# Varying a minibinder against non-canonical purine NTP pyrophosphatase

The target, non-canonical purine NTP pyrophosphatase: MKIIFITTNKHKFEEVRDILKDYPIELEQLSMEYEENHDSGIEEIAGAAARKLATEIGKPIVLEDTGLFFEAYNNFPGALPKFVFNTIGYKGIFKLLEGESRKAYFKTIAAYCEPNKEPVLFGGIMRGGITNKIYNKDKEAMPYDRIFIPENESKTISSMTLEEKNALSQRAESFKKFGNYIVKKIKETKD

The starting binder, 64 residues long: MTDEERFEADKADMKERIERLFSAGRHFFVVMRAVELLVELAKGTPEERRRIKAEFDAYAGRFE

Predicted complex (target, then binder):
Amino acid sequence: MKIIFITTNKHKFEEVRDILKDYPIELEQLSMEYEENHDSGIEEIAGAAARKLATEIGKPIVLEDTGLFFEAYNNFPGALPKFVFNTIGYKGIFKLLEGESRKAYFKTIAAYCEPNKEPVLFGGIMRGGITNKIYNKDKEAMPYDRIFIPENESKTISSMTLEEKNALSQRAESFKKFGNYIVKKIKETKD
Amino acid sequence: MTDEERFEADKADMKERIERLFSAGRHFFVVMRAVELLVELAKGTPEERRRIKAEFDAYAGRFE
């Protein structure tokens, strides 16, 4: 089944393609930007975007929104971790968390939508902690992967292989639920 | 009150107010400016910290 993954992030696309490699899904990347309500939660952002874009494109789509939630700051930055990183950088994040709890979690919402239908949402959570220094500065990685150690792990995400990351990440949890939904959908249409 | 004691008190106050602004659903730019001031306070000299705290109080007070 052909499904368009709307993302400008090549790392997210490669992760999801690997997560879904054994599912009956032919994933195609469509790199486009879309407006987001910065004051909404990630469920509302992903759902509203999926509803709008499925209708505009006229084809089945999936997209995702990922938030980062610091325990010490009552879940700030929430839906806007990229904006925060671009504004204050690693040094700002380390100063923000200095002397505070470093507990945090990632949450991803995958939103699937067919044209003129309601979106279906799939969530995943990865708990862990923010480090006090940058790991693997010379390796290509998403910025927060260099400073996040998943719960019960001893290394940052940036020190993991794609296979290791996809065995435990919030994105893998979210998109496996999506994949299972598509498998059930395909089976139902054959019956 | 020592400079270190003042710093810890001001940091705690700013952190609590940032948390309230975020939880109250203030526009993200408002919260983000308050966060930037906290980061600058943490980098500053004792004299700079006094000016930054005063700026924070005036700014955050507009939205509380």
């Amino acid at each position: 089944m052909k499904i368009i993954f709307i993302t400008t992030n090549k790392h997210k696309f490669e992760e999801v393609r690997d997560i879904l490699k054994d599912y009956p899904i032919e994933l195609e990347q469509l790199s486009m930007e879309y407006e987001e309500n910065h004051d909404s939660g990630i469920e509302e952002i992903a759902g509203a975007a999926a509803r709008k874009l499925a209708t505009e494109i006229g084809k089945p789509i999936v997209l995702e929104d990922t938030g980062l939630f610091f325990e010490a700051y009552n879940n700030f930055p929430g839906a806007l971790p990229k904006f925060v990183f671009n504004t204050i950088g690693y040094k700002g994040i380390f100063k923000l968390l200095e002397g505070e709890s470093r507990k945090a979690y990632f949450k991803t919402i995958a939103a699937y939508c067919e044209p003129n239908k309601e979106p279906v949402l799939f969530g995943g959570i990865m708990r862990g902690g923010i480090t006090n220094k940058i790991y693997n500065k010379d390796k290509e990685a998403m910025p927060y992967d260099r400073i996040f150690i998943p719960e019960n792990e001893s290394k940052t995400i940036s020190s993991m292989t794609l296979e290791e990351k996809n065995a435990l990440s919030q994105r893998a949890e979210s998109f496996k639920k999506f994949g299972n939904y598509i498998v059930k959908k395909i089976k139902e249409t054959k019956d | 009150m020592t400079d270190e004691e003042r710093f810890e008190a001001d940091k705690a106050d700013m952190k609590e107010r940032i948390e309230r602004l975020f939880s109250a659903g203030r526009h993200f730019f408002v919260v983000m400016r308050a966060v930037e001031l906290l980061v600058e306070l943490a980098k500053g000299t004792p004299e700079e910290r006094r000016r930054i705290k005063a700026e924070f109080d005036a700014y955050a007070g507009r939205f509380e």

The site on the target combines helical residues (F83, V84, T87, I88, K91, G92, K95 and L96) with loop residues (H38, D39, A72, Y73, N74, F76, P77, L80, E98 and E100). All structures and binding outcomes here are computed predictions, not measurements. Every change is made in the binder, starting from the best design so far.

## Design 1: E19Y

Q: The starting design has no reliable placement on the target, so the partners of E19, in binder helix 1, are unknown. What happens when E19Y trades its negative charge for an aromatic ring?

A: The design ranks lower than the start, which is kept. Its placement is also uncertain, so no contact explains the drop.

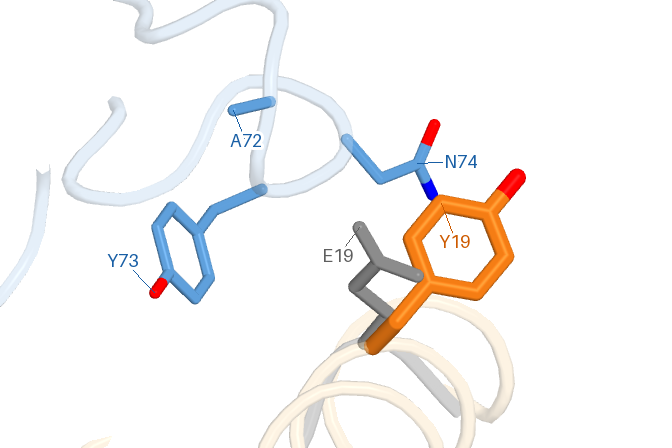
E19Y with target A72, Y73 and N74, showing the old side chain in gray, the new one in orange and the target's residues in blue. Throughout, dashed lines are the polar contacts of just the one model drawn; the text follows the consensus of the predictions, so the two can differ.

## Design 2: K15M and S23D

Q: K15M removes a positive charge from binder helix 1, and S23D adds a negative one to the same helix. Neither old residue has known partners. How does the pair fare?

A: It is expected to make a weaker binder than the start and is dropped. No dependable binding arrangement emerges, and the effects of the two changes cannot be separated.

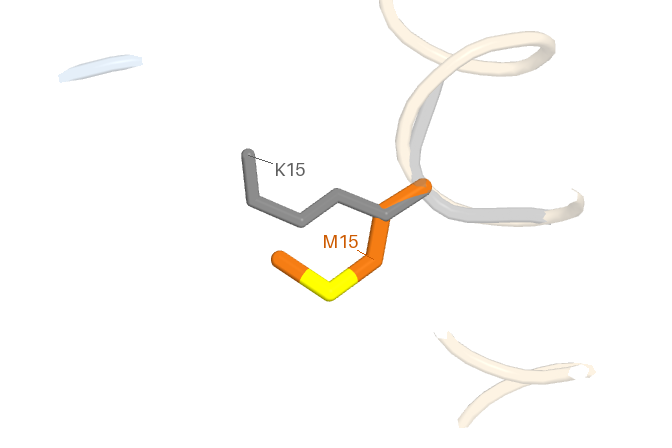
K15M, with the old binder laid onto the new pose and no target residue near enough to draw.

## Design 3: K11Y and V35F

Q: K11Y replaces a lysine in binder helix 1, and V35F a small branched residue in helix 2, both without assignable contacts. What comes of adding these aromatic rings?

A: This design ranks below the start, so neither is retained. Rings can bury a broad surface, but the binder's position remains unresolved and the cause of the decline is unclear.

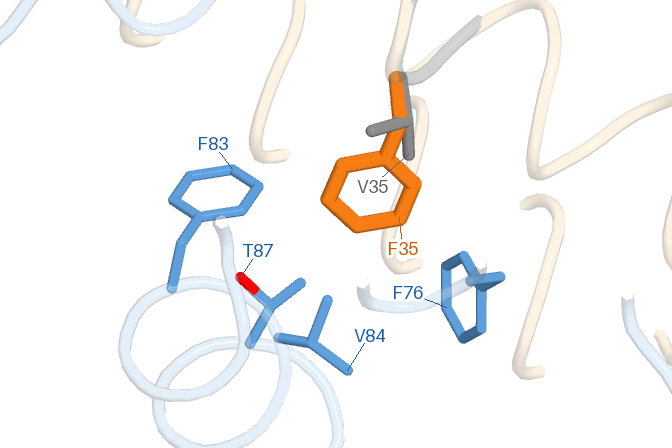
V35F with target F76, F83, V84 and T87, the old binder laid onto the new pose.

## Design 4: S23L and M32W

Q: S23L makes a small polar position in binder helix 1 hydrophobic, while M32W puts a bulky ring in place of a flexible chain in helix 2. The old contacts are again unknown. What is the effect?

A: A weaker binder is expected, and the start remains the best design so far. The extra hydrophobic bulk does not settle the binder on the target, and neither change can be blamed individually.

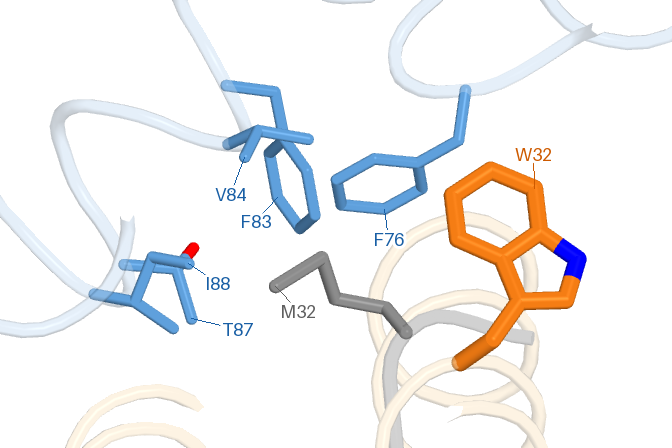
M32W with target F76, F83, V84, T87 and I88.

## Design 5: K15V

Q: K15V exchanges a long, charged side chain in binder helix 1, its partners undetermined, for a short hydrophobic one. How does it compare with the start?

A: It ranks lower, and K15 stays. There are no trustworthy contacts to interpret. Since design 2 also removes this lysine and also falls, its charge may be useful.

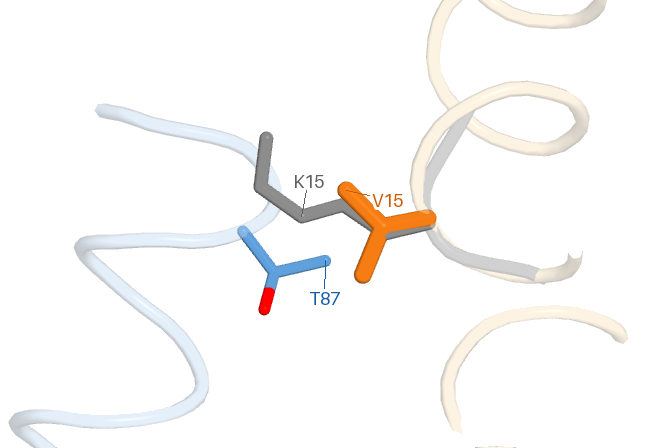
K15V with target T87, the old binder laid onto the new pose.

## Design 6: E19R

Q: E19R reverses a charge in binder helix 1, replacing a glutamate of unknown contacts with a longer arginine. Where does this design rank?

A: It ranks far higher than the start and becomes the best design so far, now with a well-defined position on the target. R19 forms a salt bridge with target E100, hydrogen-bonds to the backbone of A72 and rests against Y73, while its own backbone hydrogen-bonds to N74.

Arginine probably suits this loop because it combines reach, hydrogen-bond donors and positive charge. Glutamate would tend to repel target E100, and the tyrosine of design 1 suggests that merely removing the negative charge is not enough.

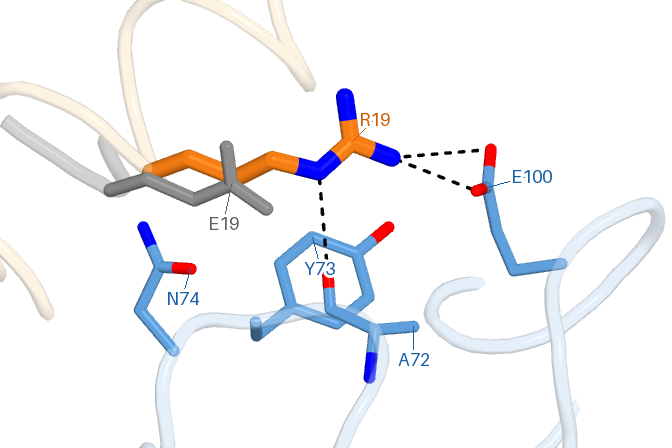
E19R with target A72, Y73, N74 and E100.

## Design 7: F29Q and V35M

Q: In binder helix 2, F29 lies against target H38 and F83, and V35 against target F76 and L96. What follows when F29Q introduces a polar amide and V35M a longer hydrophobic chain?

A: The result is expected to be a much weaker binder than design 6 and is set aside. Its placement becomes uncertain. Loss of the ring and crowding by methionine are both plausible causes, and this pair cannot distinguish them.

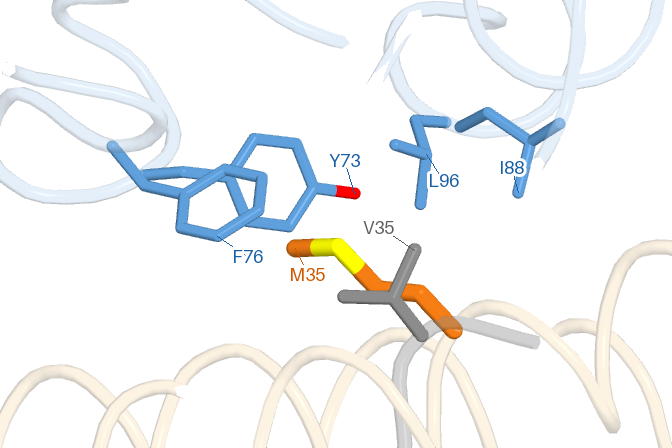
V35M with target Y73, F76, I88 and L96.

## Design 8: V39N

Q: V39, in binder helix 2, sits against target I88 and G92. What does V39N, similar in size but polar, do there?

A: It ranks far below design 6, so valine stays. The binder no longer has a dependable position. Target G92 lacks a side chain and allows a close approach beside I88, where an amide would probably shed water without gaining good hydrogen bonds.

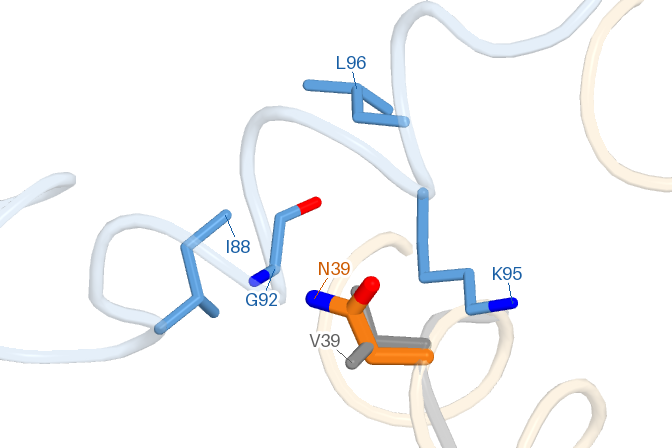
V39N with target I88, G92, K95 and L96, the variant laid onto the earlier design's pose.

## Design 9: F29D

Q: F29D puts a short acid in binder helix 2, where the phenylalanine ring meets target H38 and F83. How does the design respond?

A: A much weaker binder is expected, and design 6 stands. No clear binding arrangement survives. This single change suggests that the ring matters, although the cost of placing a charge beside target F83 could also contribute.

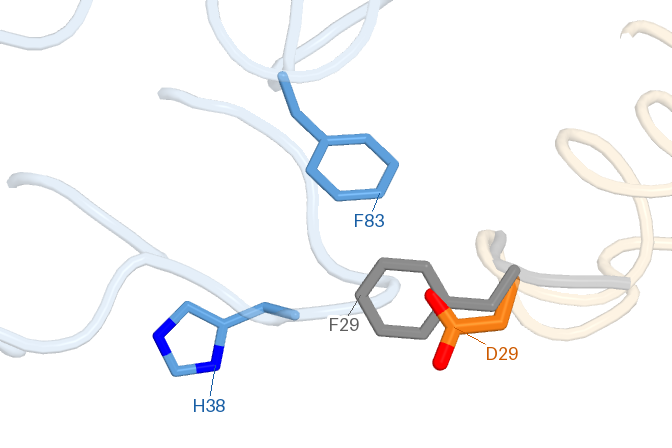
F29D with target H38 and F83.

## Design 10: R19N and F28L

Q: R19, in binder helix 1, engages target A72, Y73, N74 and E100. F28, in helix 2, nestles among target F76, P77, L80 and F83, and its backbone hydrogen-bonds to D39. What if R19N and F28L shorten both?

A: The design ranks far lower than design 6, and both changes are discarded. It cannot be placed with confidence. Asparagine lacks arginine's charge and reach, and leucine offers less surface than phenylalanine, so either or both could be responsible.

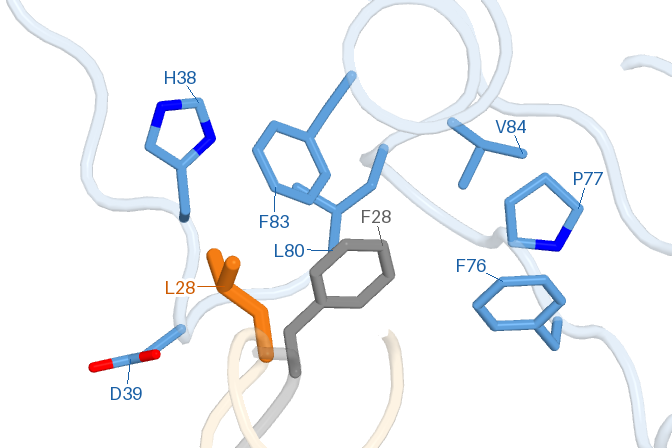
F28L with target H38, D39, F76, P77, L80, F83 and V84.

## Design 11: M32F and V39Y

Q: Along binder helix 2, M32 touches target F83, V84 and T87, and V39 touches target I88 and G92. What happens when M32F and V39Y make both positions aromatic?

A: This is expected to be a much weaker binder, leaving design 6 in place. Its position on the target is unresolved. Rigid, bulky rings may hold the binder away from the target helix, though neither change is tested alone.

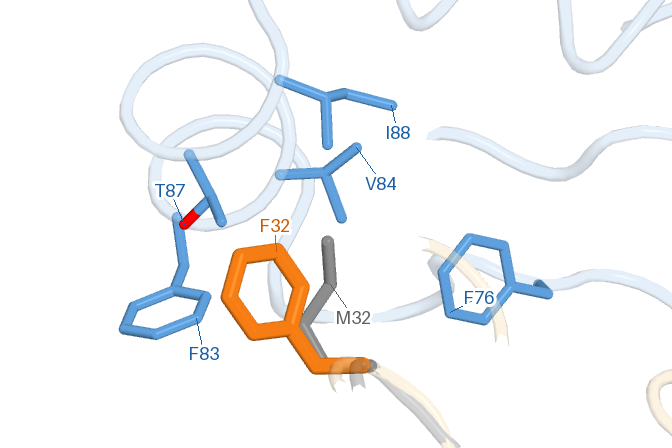
M32F with target F76, F83, V84, T87 and I88, the variant laid onto the earlier design's pose.

## Design 12: E36Q

Q: E36, in binder helix 2, leans on target T87. What is the effect of E36Q, which keeps the shape and removes the charge?

A: The design ranks lower than design 6 and is not carried forward. Q36 still touches target T87, so the contacts do not explain the difference.

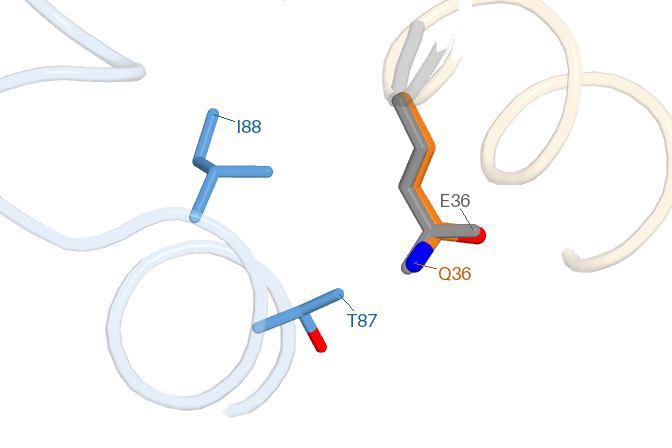
E36Q with target T87 and I88.

## Design 13: F22I

Q: F22, in binder helix 1, lies along target loop residues N74, N75 and F76. How does F22I, a swap to a smaller, branched hydrophobic side chain, turn out?

A: It is expected to give a much stronger binder than design 6, making this the best design so far. I22 keeps target N74 and F76 as neighbors and touches Y73 instead of N75. Elsewhere, binder K11 gains a salt bridge with target E98. The more compact side chain may let helix 1 seat better against the target's loops.

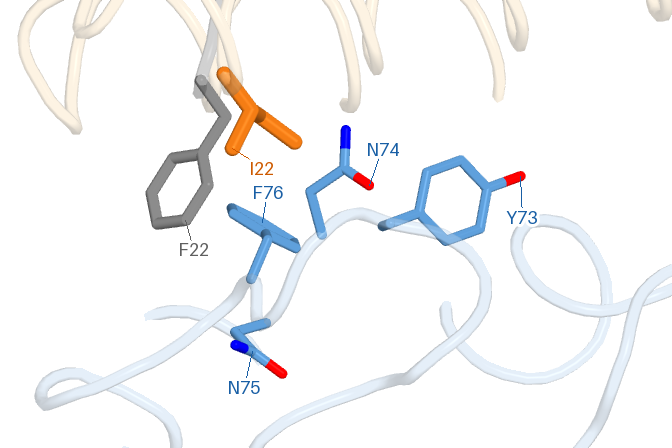
F22I with target Y73, N74, N75 and F76.

## Design 14: F29N

Q: With R19 and I22 in place, F29 in binder helix 2 still meets target H38 and F83. What does F29N, a change to a small neutral amide, bring?

A: It ranks far below design 13, so F29 is kept. N29 finds no consistent partner on the target, and the salt bridge from binder K11 to target E98 disappears. Acidic and neutral replacements both fare poorly here, which points to lost ring packing as the likely common cause.

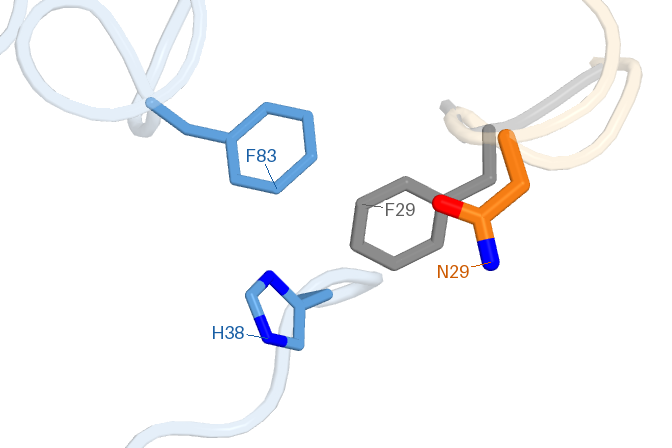
F29N with target H38 and F83.

## Design 15: E36Q and K43F

Q: In binder helix 2, E36 touches target T87, while K43 has no lasting contact with the target. What happens when E36Q and K43F remove both charges and add a ring?

A: The pair ranks higher than design 13, and both changes enter the best design so far. Q36 stays against target T87, and F43 rests on target K91 and K95. Binder M32 loses a contact with target F76.

Lysine's long hydrocarbon stem can support a ring, and removing a positive charge near these target lysines may ease repulsion. That reading fits the drop with E36Q alone in design 12. However, that design lacks I22, and K43F is not tested alone, so the gain belongs to the pair.

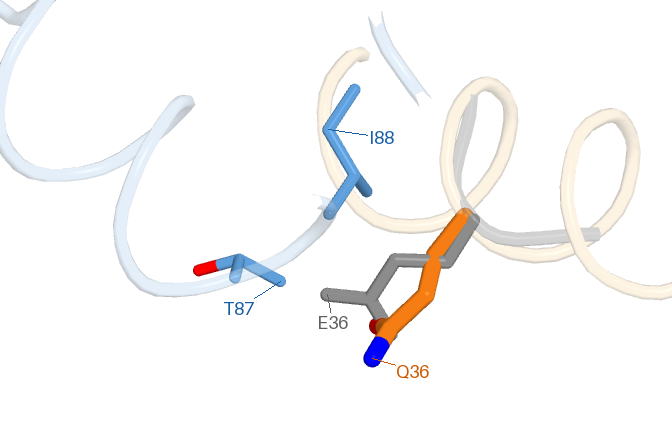
E36Q with target T87 and I88.

## Design 16: F28V

Q: F28, in binder helix 2, now contacts target F76, P77, L80, F83 and V84. How does F28V, still hydrophobic but much smaller, compare?

A: The design is expected to be a weaker binder than design 15, and F28 stays. V28 reaches only target L80. Valine is probably too short to fill this broad hydrophobic patch.

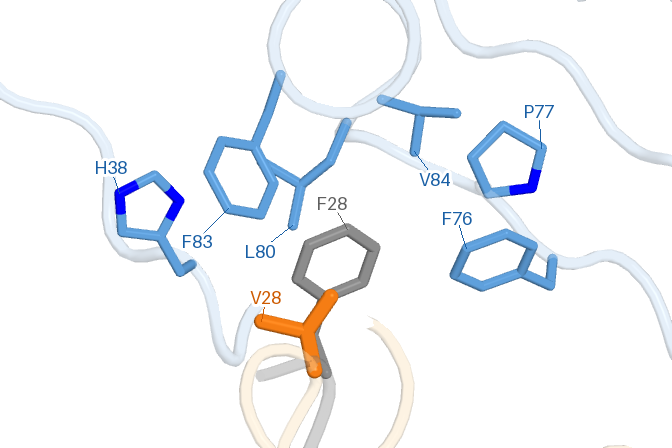
F28V with target H38, F76, P77, L80, F83 and V84.

## The final design

Design 15 is the best overall, carrying E19R, F22I, E36Q and K43F. It ranks far higher than the start, and its interface is predicted with confidence.

Its sequence: MTDEERFEADKADMKERIRRLISAGRHFFVVMRAVQLLVELAFGTPEERRRIKAEFDAYAGRFE

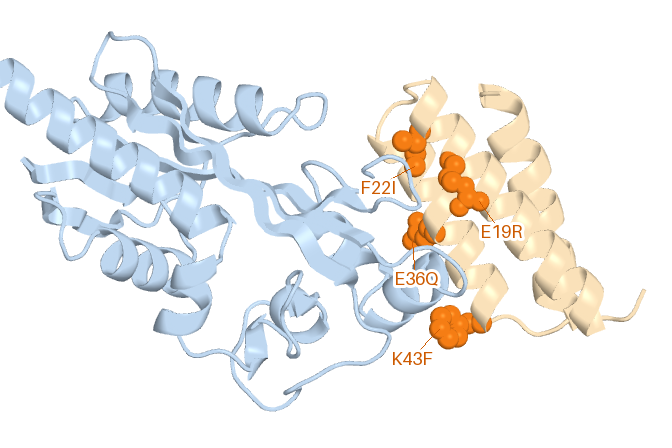
The whole final complex, with the target in pale blue, the binder in pale orange and the side chains that differ from the start as orange spheres.

## What this target wants from a binder

On binder helix 1, the predictions favor positive side chains facing the target's acidic E98 and E100. Arginine at position 19 is the clearest case, pairing with E100 while reaching the backbone of target A72. Binder K11 and K15 add salt bridges to E98 and E100, respectively. At position 22, isoleucine is preferred to phenylalanine against target Y73, N74 and F76.

On binder helix 2, they favor a hydrophobic face with side chains sized to their surroundings. Phenylalanine suits position 28, in the patch around target F76 and L80, and position 29, beside target H38 and F83. Valine suits position 39, against target I88 and G92. Binder M32 and V35 complete this face, though they are varied only alongside other changes. Binder F43, against target K91 and K95, is favored in combination with Q36.

The predictions argue against glutamate or tyrosine at binder position 19, small polar residues at 29 or 39, and shrinking 28 to valine. Extra bulk at 32, 35 or 39 also looks unfavorable, with the caution that this evidence comes entirely from paired changes.